The starting design is a 63-residue minibinder that pairs its fourth strand with a strand of its target, an ACT domain-containing protein from Pseudomonadota. Alongside, the binder's helix rests against a target helix and the neighboring loops.

Target sequence: MSDCASFTVARFTVLAEAYPGLLSRVLEPFAKRDLTPDRLRAQREGEYLRVEIGLDAMPVEMLHLVAGNLGQIVGVLRVEAMEGRHIRLAA

Starting design: HVVERREIRVGNLRIIFEIDEDGDLTIRIYNKKGELLVEVPRASFLTVGDFDLLVDMFAKKYQ

Here is the predicted structure of the unmutated complex.
Amino acid sequence: MSDCASFTVARFTVLAEAYPGLLSRVLEPFAKRDLTPDRLRAQREGEYLRVEIGLDAMPVEMLHLVAGNLGQIVGVLRVEAMEGRHIRLAA
Amino acid sequence: HVVERREIRVGNLRIIFEIDEDGDLTIRIYNKKGELLVEVPRASFLTVGDFDLLVDMFAKKYQ
Repeated sequence: MSDCASFTVARFTVLAEAYPGLLSRVLEPFAKRDLTPDRLRAQREGEYLRVEIGLDAMPVEMLHLVAGNLGQIVGVLRVEAMEGRHIRLAA
Repeated sequence: HVVERREIRVGNLRIIFEIDEDGDLTIRIYNKKGELLVEVPRASFLTVGDFDLLVDMFAKKYQ
């Protein structure tokens, strides 16, 4: 019985200025950690882009690190990271 | 309503492009089980680089 690897269902919502290449910058914190999202929705809302990213098995230790990385991206206005018990997000 | 639809495959991904009556492009990416992985409505804001990275990441996972 070990607590060294805990996973949760996670959802990140990023509101940012809509500029070319923003989506790639949003994906970078996940890619460098070998975290492939299970689901992604990106929608332009006026001059902003809303990106919603879901992971079924997010390492709990990385959740705050990824949220911090997202918040440092140029043009990001808001980052919301939510934990849940919904394991069926992308299955 | 959809007036044009194209489909491509990249690895085990099925990628569908649909253009509606207003000219708005929607991109959807499905895994081989038919589950929706990615949805980008009104996707004209995506660069080629954005699209390539998105496809590359999901294609690796669903080999």

All structures and outcomes here come from computation rather than experiment. Each variant is built on the baseline, the best design so far, and its mutations are kept only if it becomes the new baseline. Residues belong to the binder unless marked as the target's.

## Variant 1

We begin with p.Glu35Trp, p.Leu46Trp, p.Thr47Trp and p.Met57Ile. Glu35 has no steady partner, while Leu46 touches target Leu23, Thr47 target Pro20, and Met57 target Leu27 and Ala31. With these mutations, predicted binding would be severely compromised. No reliable pose emerges, perhaps because the tryptophans crowd the loops.

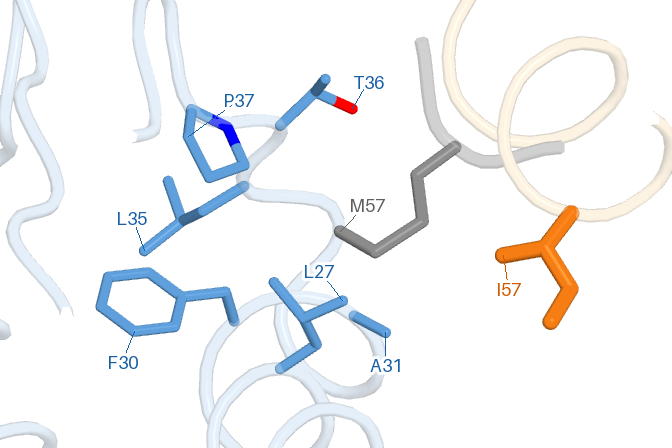
p.Met57Ile overlaid on the baseline pose near target Leu27 and Ala31, with the old side chain gray, the new orange and target residues blue. Throughout, dashed lines are the polar contacts of just the one model drawn; the text counts only contacts that most of the models share.

## Variant 2

In p.Val38Lys and p.Leu54His, both original residues touch target Leu40, and Leu54 also meets target Leu27. The variant is expected to bind far more weakly than the baseline. It finds no convincing pose, suggesting that this greasy patch resists polar groups.

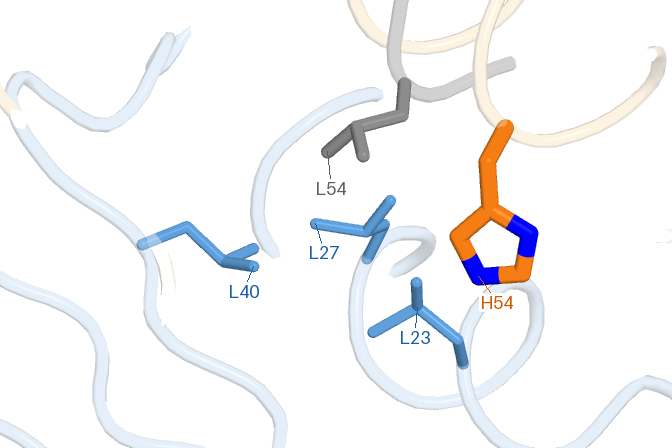
p.Leu54His overlaid on the baseline pose near target Leu23, Leu27 and Leu40.

## Variant 3

Next come p.Val38Gly, p.Thr47Ala, p.Asp50Ile and p.Tyr62Ser. Val38 and Thr47 touch target Leu40 and Pro20 respectively, Asp50 hydrogen-bonds to target Ser24, and Tyr62 grazes target Asp38. Predicted verdict: a badly impaired binder. Its placement is uncertain, plausibly because packing and hydrogen bonds disappear together.

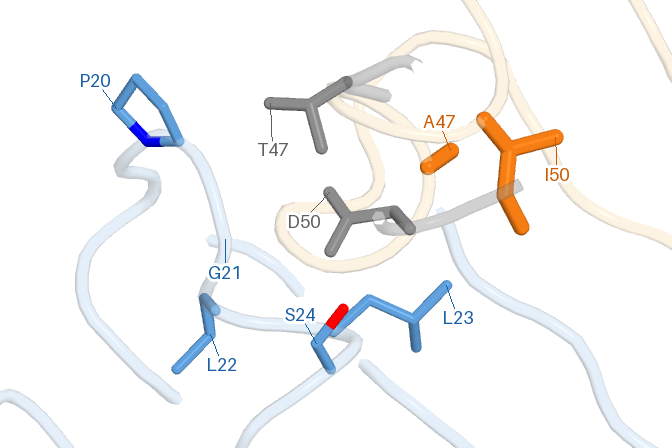
p.Asp50Ile and p.Thr47Ala overlaid on the baseline pose near target Pro20 and Ser24.

## Variant 4

Here p.Pro41Leu replaces a proline against target Arg41 and Gln43, and p.Phe45Trp enlarges a ring against target Ala42, Arg44 and Leu49. The pair appears to favor modelled binding and becomes the baseline. Leu41 forms a backbone hydrogen bond with target Ala42, and Trp45 additionally reaches target Leu23. Either could help: leucine supplies the backbone NH that proline lacks, and tryptophan covers more surface.

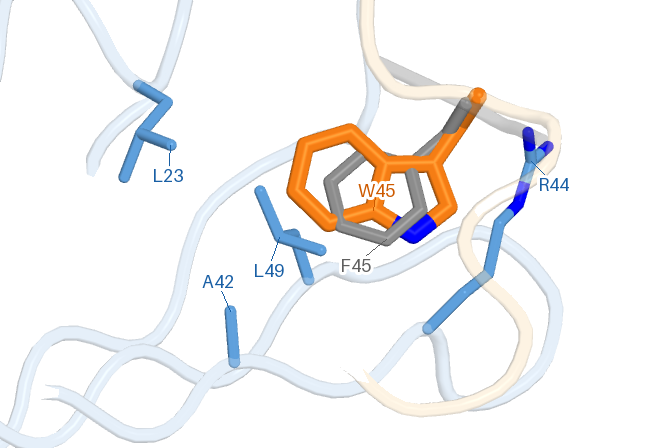
p.Phe45Trp among target Leu23, Ala42, Arg44 and Leu49.

## Variant 5

This variant combines p.Leu41Phe, p.Leu54Lys, p.Phe58Glu and p.Lys61Glu. Leu41 pairs with target Ala42, Leu54 sits among target leucines, Phe58 touches target Pro37, and Lys61 forms a salt bridge with target Asp38. If these were made, computed binding would suffer greatly. No dependable pose remains; buried charge and repulsion from target Asp38 are plausible causes.

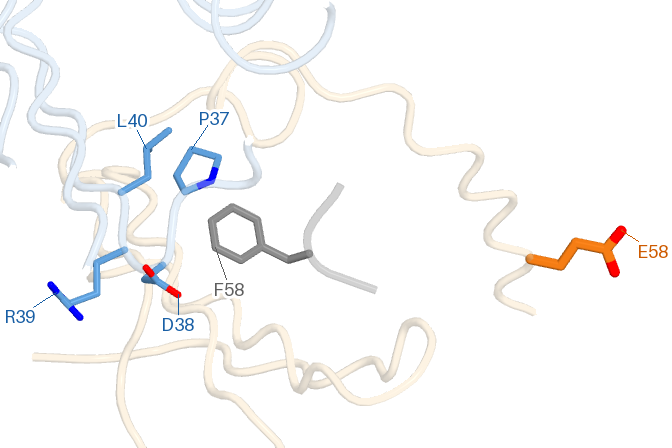
p.Phe58Glu overlaid on the baseline pose near target Pro37 and Asp38.

## Variant 6

The mutations p.Phe58Tyr and p.Lys61Leu alter residues facing target Thr36, Pro37 and Asp38. Binding is predicted to be weaker than the baseline's. Tyr58 hydrogen-bonds to the backbone of target Pro37, but Leu61 only rests against target Thr36. Losing lysine's salt bridge and hydrogen bond may outweigh the gain.

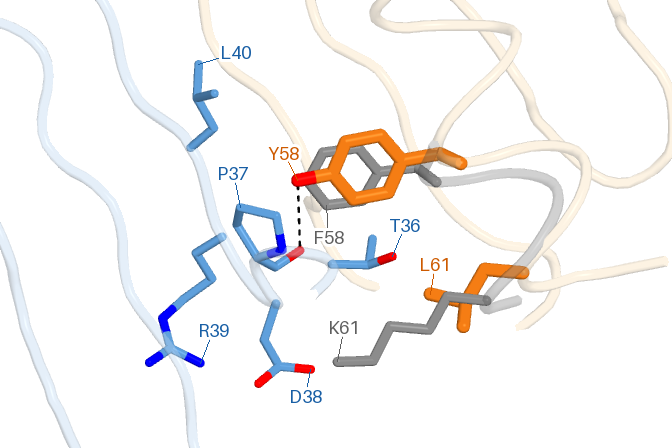
p.Phe58Tyr and p.Lys61Leu beside target Thr36, Pro37 and Asp38.

## Variant 7

Now take p.Leu37Pro, p.Val38Thr, p.Leu53Phe and p.Lys61Gly. Leu37 and Val38 engage target Leu40, Leu53 touches target Ser24 and Leu27, and Lys61 holds target Thr36 and Asp38. Computed verdict: a severely impaired binder. It cannot be placed reliably, possibly because proline disrupts strand pairing and glycine removes the salt bridge.

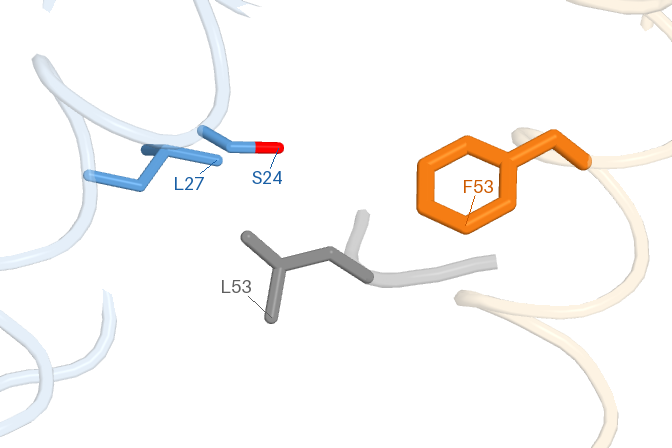
p.Leu53Phe overlaid on the baseline pose near target Ser24 and Leu27.

## Variant 8

This set comprises p.Leu36Asn, p.Leu37Tyr, p.Glu39Asp and p.Leu53Ile. Leu36 grazes target Arg39, Leu37 pairs with target Leu40, Glu39 bridges to target Arg41, and Leu53 meets the target helix. Together they appear to strongly disfavor modelled binding. Strand pairing survives, but the salt bridge goes and Ile53 scarcely reaches target Ser24 and Leu27. Several losses may be adding up.

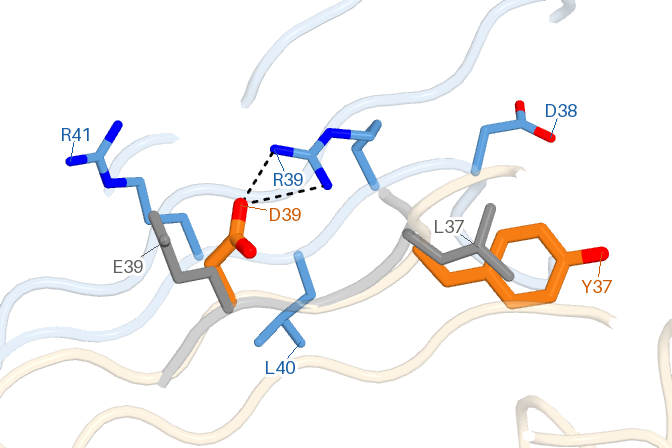
p.Glu39Asp and p.Leu37Tyr opposite target Arg39, Leu40 and Arg41.

## Variant 9

With p.Leu36Gln and p.Lys61Thr, we revisit the light contact with target Arg39 and the bridge to target Asp38. If both were made, predicted binding would be compromised. Gln36 still brushes target Arg39, and Thr61 hydrogen-bonds to target Thr36. The missing positive charge is the likely cost.

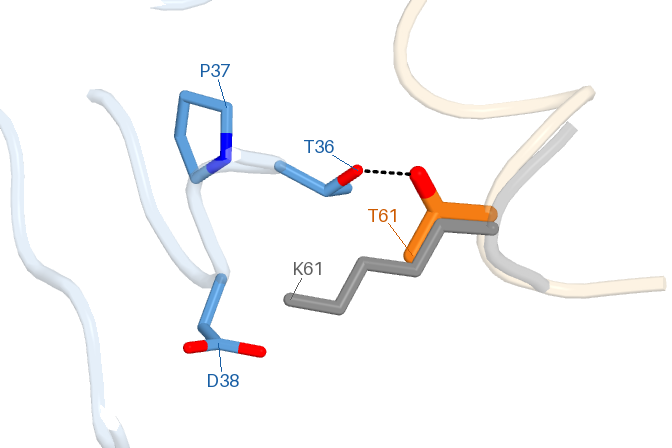
p.Lys61Thr beside target Thr36, Pro37 and Asp38.

## Variant 10

The mutations are p.Leu37Trp, p.Trp45Met, p.Thr47Ile and p.Asp50Asn, at residues whose partners include target Leu40, Leu49, Pro20 and Ser24, respectively. Expected binding is much weaker than the baseline's. With no trustworthy pose, the lost ring and lost carboxylate are only suspects.

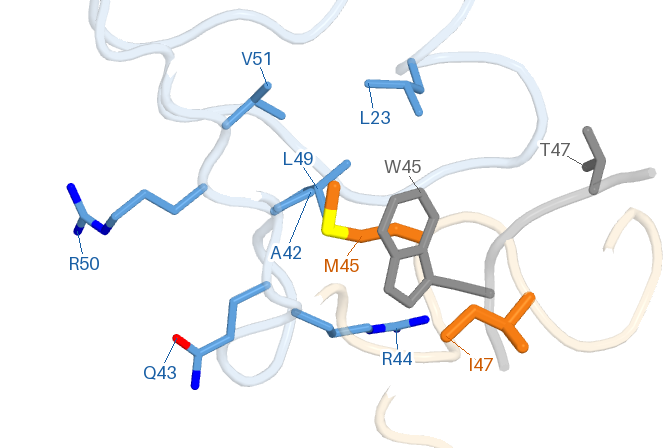
p.Trp45Met and p.Thr47Ile overlaid on the baseline pose near target Leu23, Arg44 and Leu49.

## Variant 11

In the helix, p.Leu53Phe changes a residue against target Ser24 and Leu27, and p.Asp56Ser one without a steady partner. Predicted verdict: an improved binder, and the new baseline. Phe53 keeps the same neighbors, Asp50 gains a hydrogen bond to the backbone of target Gly21, and Met57 reaches target Phe30. The helix may seat better, though neither mutation can claim the credit alone.

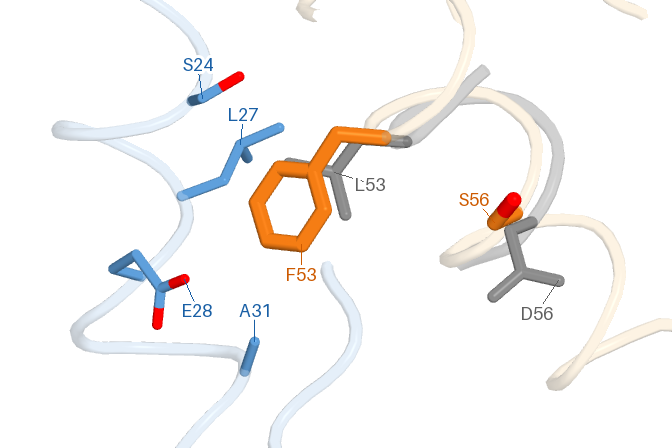
p.Leu53Phe and p.Asp56Ser near target Ser24, Leu27 and Glu28.

## Variant 12

Here p.Val40Leu and p.Arg42Lys alter a contact with target Ala42 and a glancing one with target Gln43 and Arg44. On its own, the pair appears neutral for predicted binding and is not kept. Leu40 still meets target Ala42 and Lys42 skims target Arg44, as might be expected of conservative swaps.

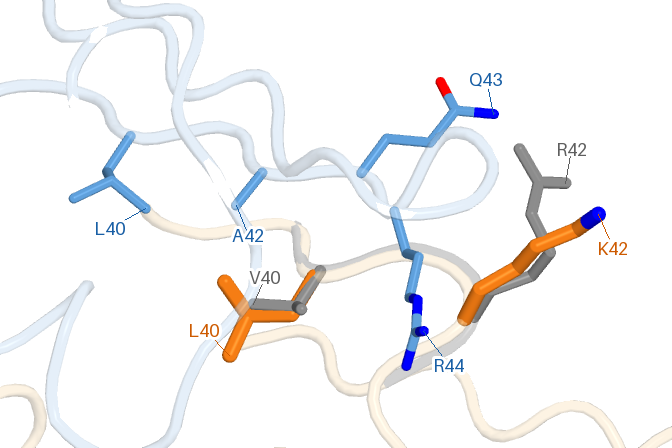
p.Val40Leu and p.Arg42Lys opposite target Ala42, Gln43 and Arg44.

## Variant 13

The same p.Val40Leu and p.Arg42Lys now join p.Lys33Asp and p.Tyr62Asn. Lys33 has no stable target contact, and Tyr62 grazes target Asp38. With all four, predicted binding would improve, so this becomes the baseline. Comparison with variant 12 implicates the added pair, yet neither Asp33 nor Asn62 steadily touches the target. Phe58 gains target Arg39 while other packing is lost, so the contacts leave the improvement unexplained.

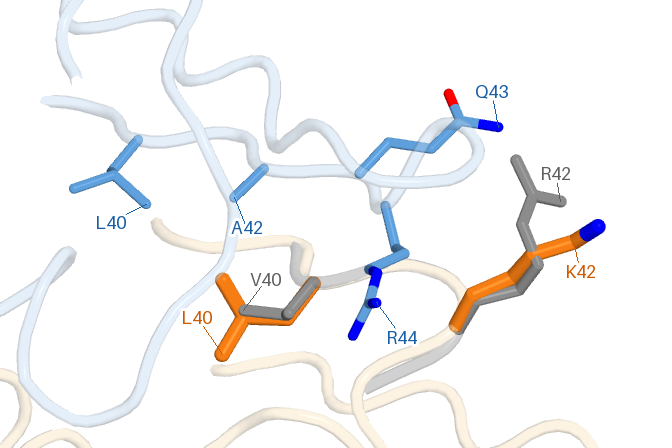
p.Val40Leu and p.Arg42Lys beside target Leu40, Ala42 and Arg44.

## Variant 14

Next are p.Asp50Asn and p.Met57Phe. Asp50 hydrogen-bonds to target Gly21 and Ser24, while Met57 lies against target Leu27, Ala31 and Thr36. The variant is expected to bind far more weakly. Asn50 trades those bonds for one to the backbone of target Pro20, and Phe57 stays on the target helix. Aspartate's charge probably suits that helix's positively polarized start, though the ring's bulk may also matter.

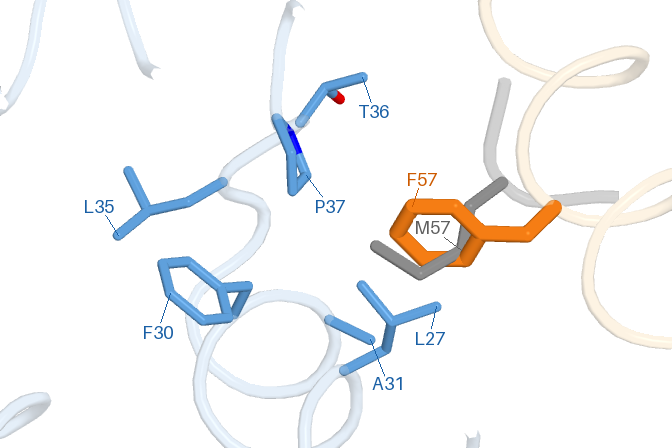
p.Met57Phe among target Leu27, Ala31 and Pro37.

## Variant 15

Here p.Leu40Ile changes the residue on target Ala42, and p.Phe53Leu restores leucine against target Ser24 and Leu27. Computed verdict: an equivalent binder, leaving the baseline unchanged. Both positions keep their partners, suggesting that position 53 does not require a ring.

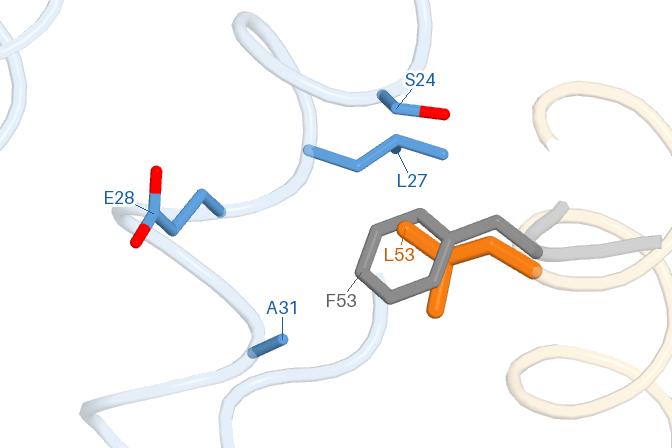
p.Phe53Leu beside target Ser24 and Leu27.

## Variant 16

The mutations p.Leu40Arg and p.Lys42Gln replace residues that rest on target Ala42 and brush target Arg44, respectively. Together they appear to sharply disfavor computed binding. Gln42 settles against target Arg44, but Arg40 makes only faint contact and Leu41 loses its backbone bond. Arginine may unsettle the strand pairing at this nonpolar site.

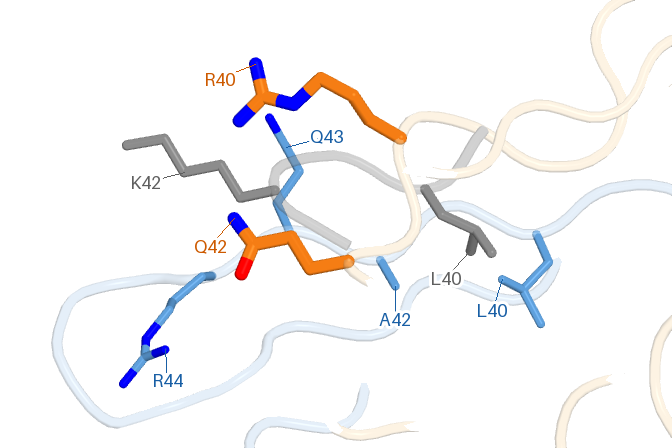
p.Leu40Arg and p.Lys42Gln opposite target Ala42, Gln43 and Arg44.

## Variant 17

Now p.Glu39Asp shortens the partner of target Arg41, and p.Leu40Ile reshapes the contact with target Ala42. If both were made, predicted binding would be essentially untouched, so the baseline stays. The salt bridge disappears, but backbone pairing holds, and Leu46 and Leu54 pick up target Leu23. That bridge seems dispensable here.

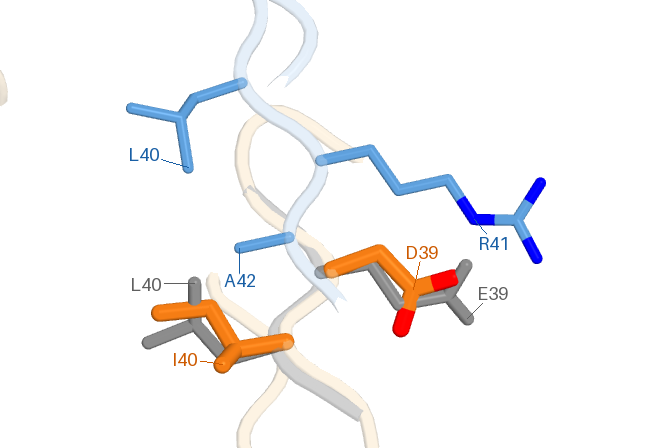
p.Glu39Asp and p.Leu40Ile opposite target Leu40, Arg41 and Ala42.

## Variant 18

Consider p.Leu37Ile and p.Phe58Arg. Leu37 pairs with target Leu40, and Phe58 covers target Pro37, Arg39 and Leu40. Predicted binding is much weaker than the baseline's. Ile37 preserves the pairing, while Arg58 shifts to target Thr36 and the backbone of target Pro37, and Lys61 loses its hydrogen bond. Lost aromatic packing is a likely cause.

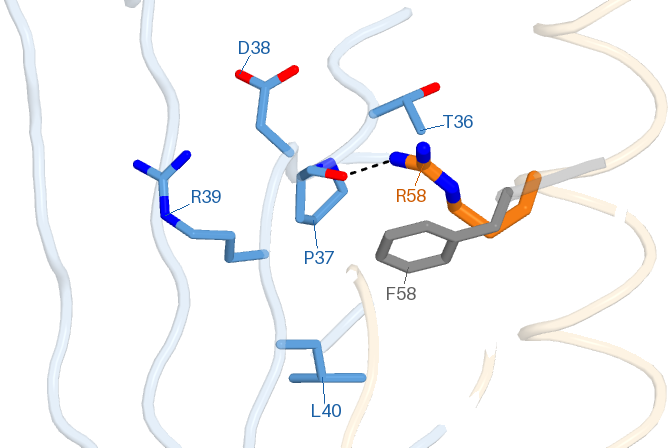
p.Phe58Arg near target Thr36, Pro37 and Leu40.

## Variant 19

This variant carries p.Leu41Glu, p.Asp50Glu, p.Phe53Leu and p.Leu54Tyr. Leu41 engages target Ala42 and Gln43, Asp50 holds the start of the target helix, and Phe53 and Leu54 touch target Leu27. Predicted verdict: a greatly impaired binder. The contacts offer no clear explanation, since Glu41 bridges to target Arg41 and both Glu50 and Tyr54 hydrogen-bond to the backbone of target Leu23. Burying polar groups may cost more than those bonds repay.

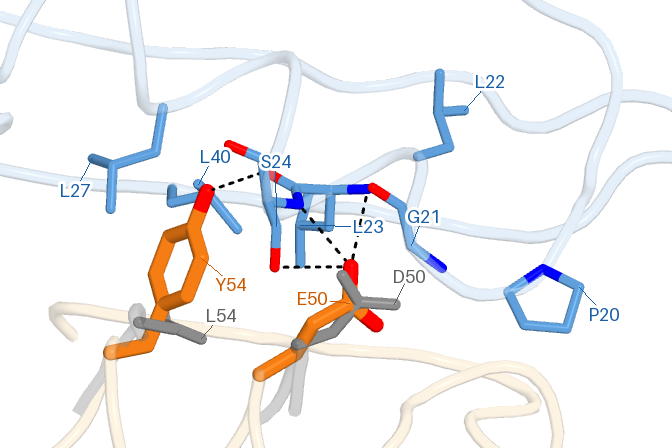
p.Asp50Glu and p.Leu54Tyr near target Gly21, Leu23, Ser24 and Leu27.

## The resulting design

Variant 13 is the overall best, with a confidently modelled interface and far better predicted binding than the start. It carries p.Lys33Asp, p.Val40Leu, p.Pro41Leu, p.Arg42Lys, p.Phe45Trp, p.Leu53Phe, p.Asp56Ser and p.Tyr62Asn.

Final design: HVVERREIRVGNLRIIFEIDEDGDLTIRIYNKDGELLVELLKASWLTVGDFDFLVSMFAKKNQ

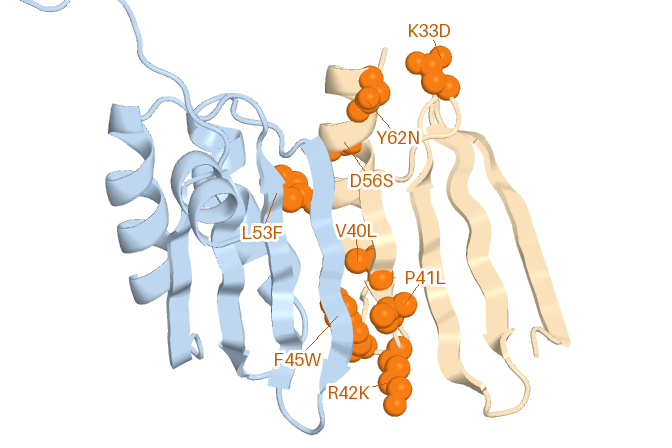
The final complex, with the target pale blue, the binder pale orange and side chains that differ from the start as orange spheres.

## What this target wants

The predictions favor a strand whose backbone at positions 37, 39 and 41 pairs with target Leu40 and Ala42. Its side chains at 38 and 40 are best kept aliphatic, with valine at 38 and valine, leucine or isoleucine at 40. The salt bridge from Glu39 seems optional.

Beside that strand, they favor hydrophobic cover: tryptophan at 45 near target Leu23 and Leu49, phenylalanine or leucine at 53 together with Leu54 and Met57 over target Leu27, and Phe58 against target Pro37. Charged anchors flank this patch, with Asp50 at target Gly21 and Ser24, and Lys61 at target Thr36 and Asp38.

They argue against proline in the pairing strand, polar or charged replacements at 38, 40, 54 and 58, and removing either anchor's charge. Because every variant combines mutations, these preferences remain inferences about individual positions.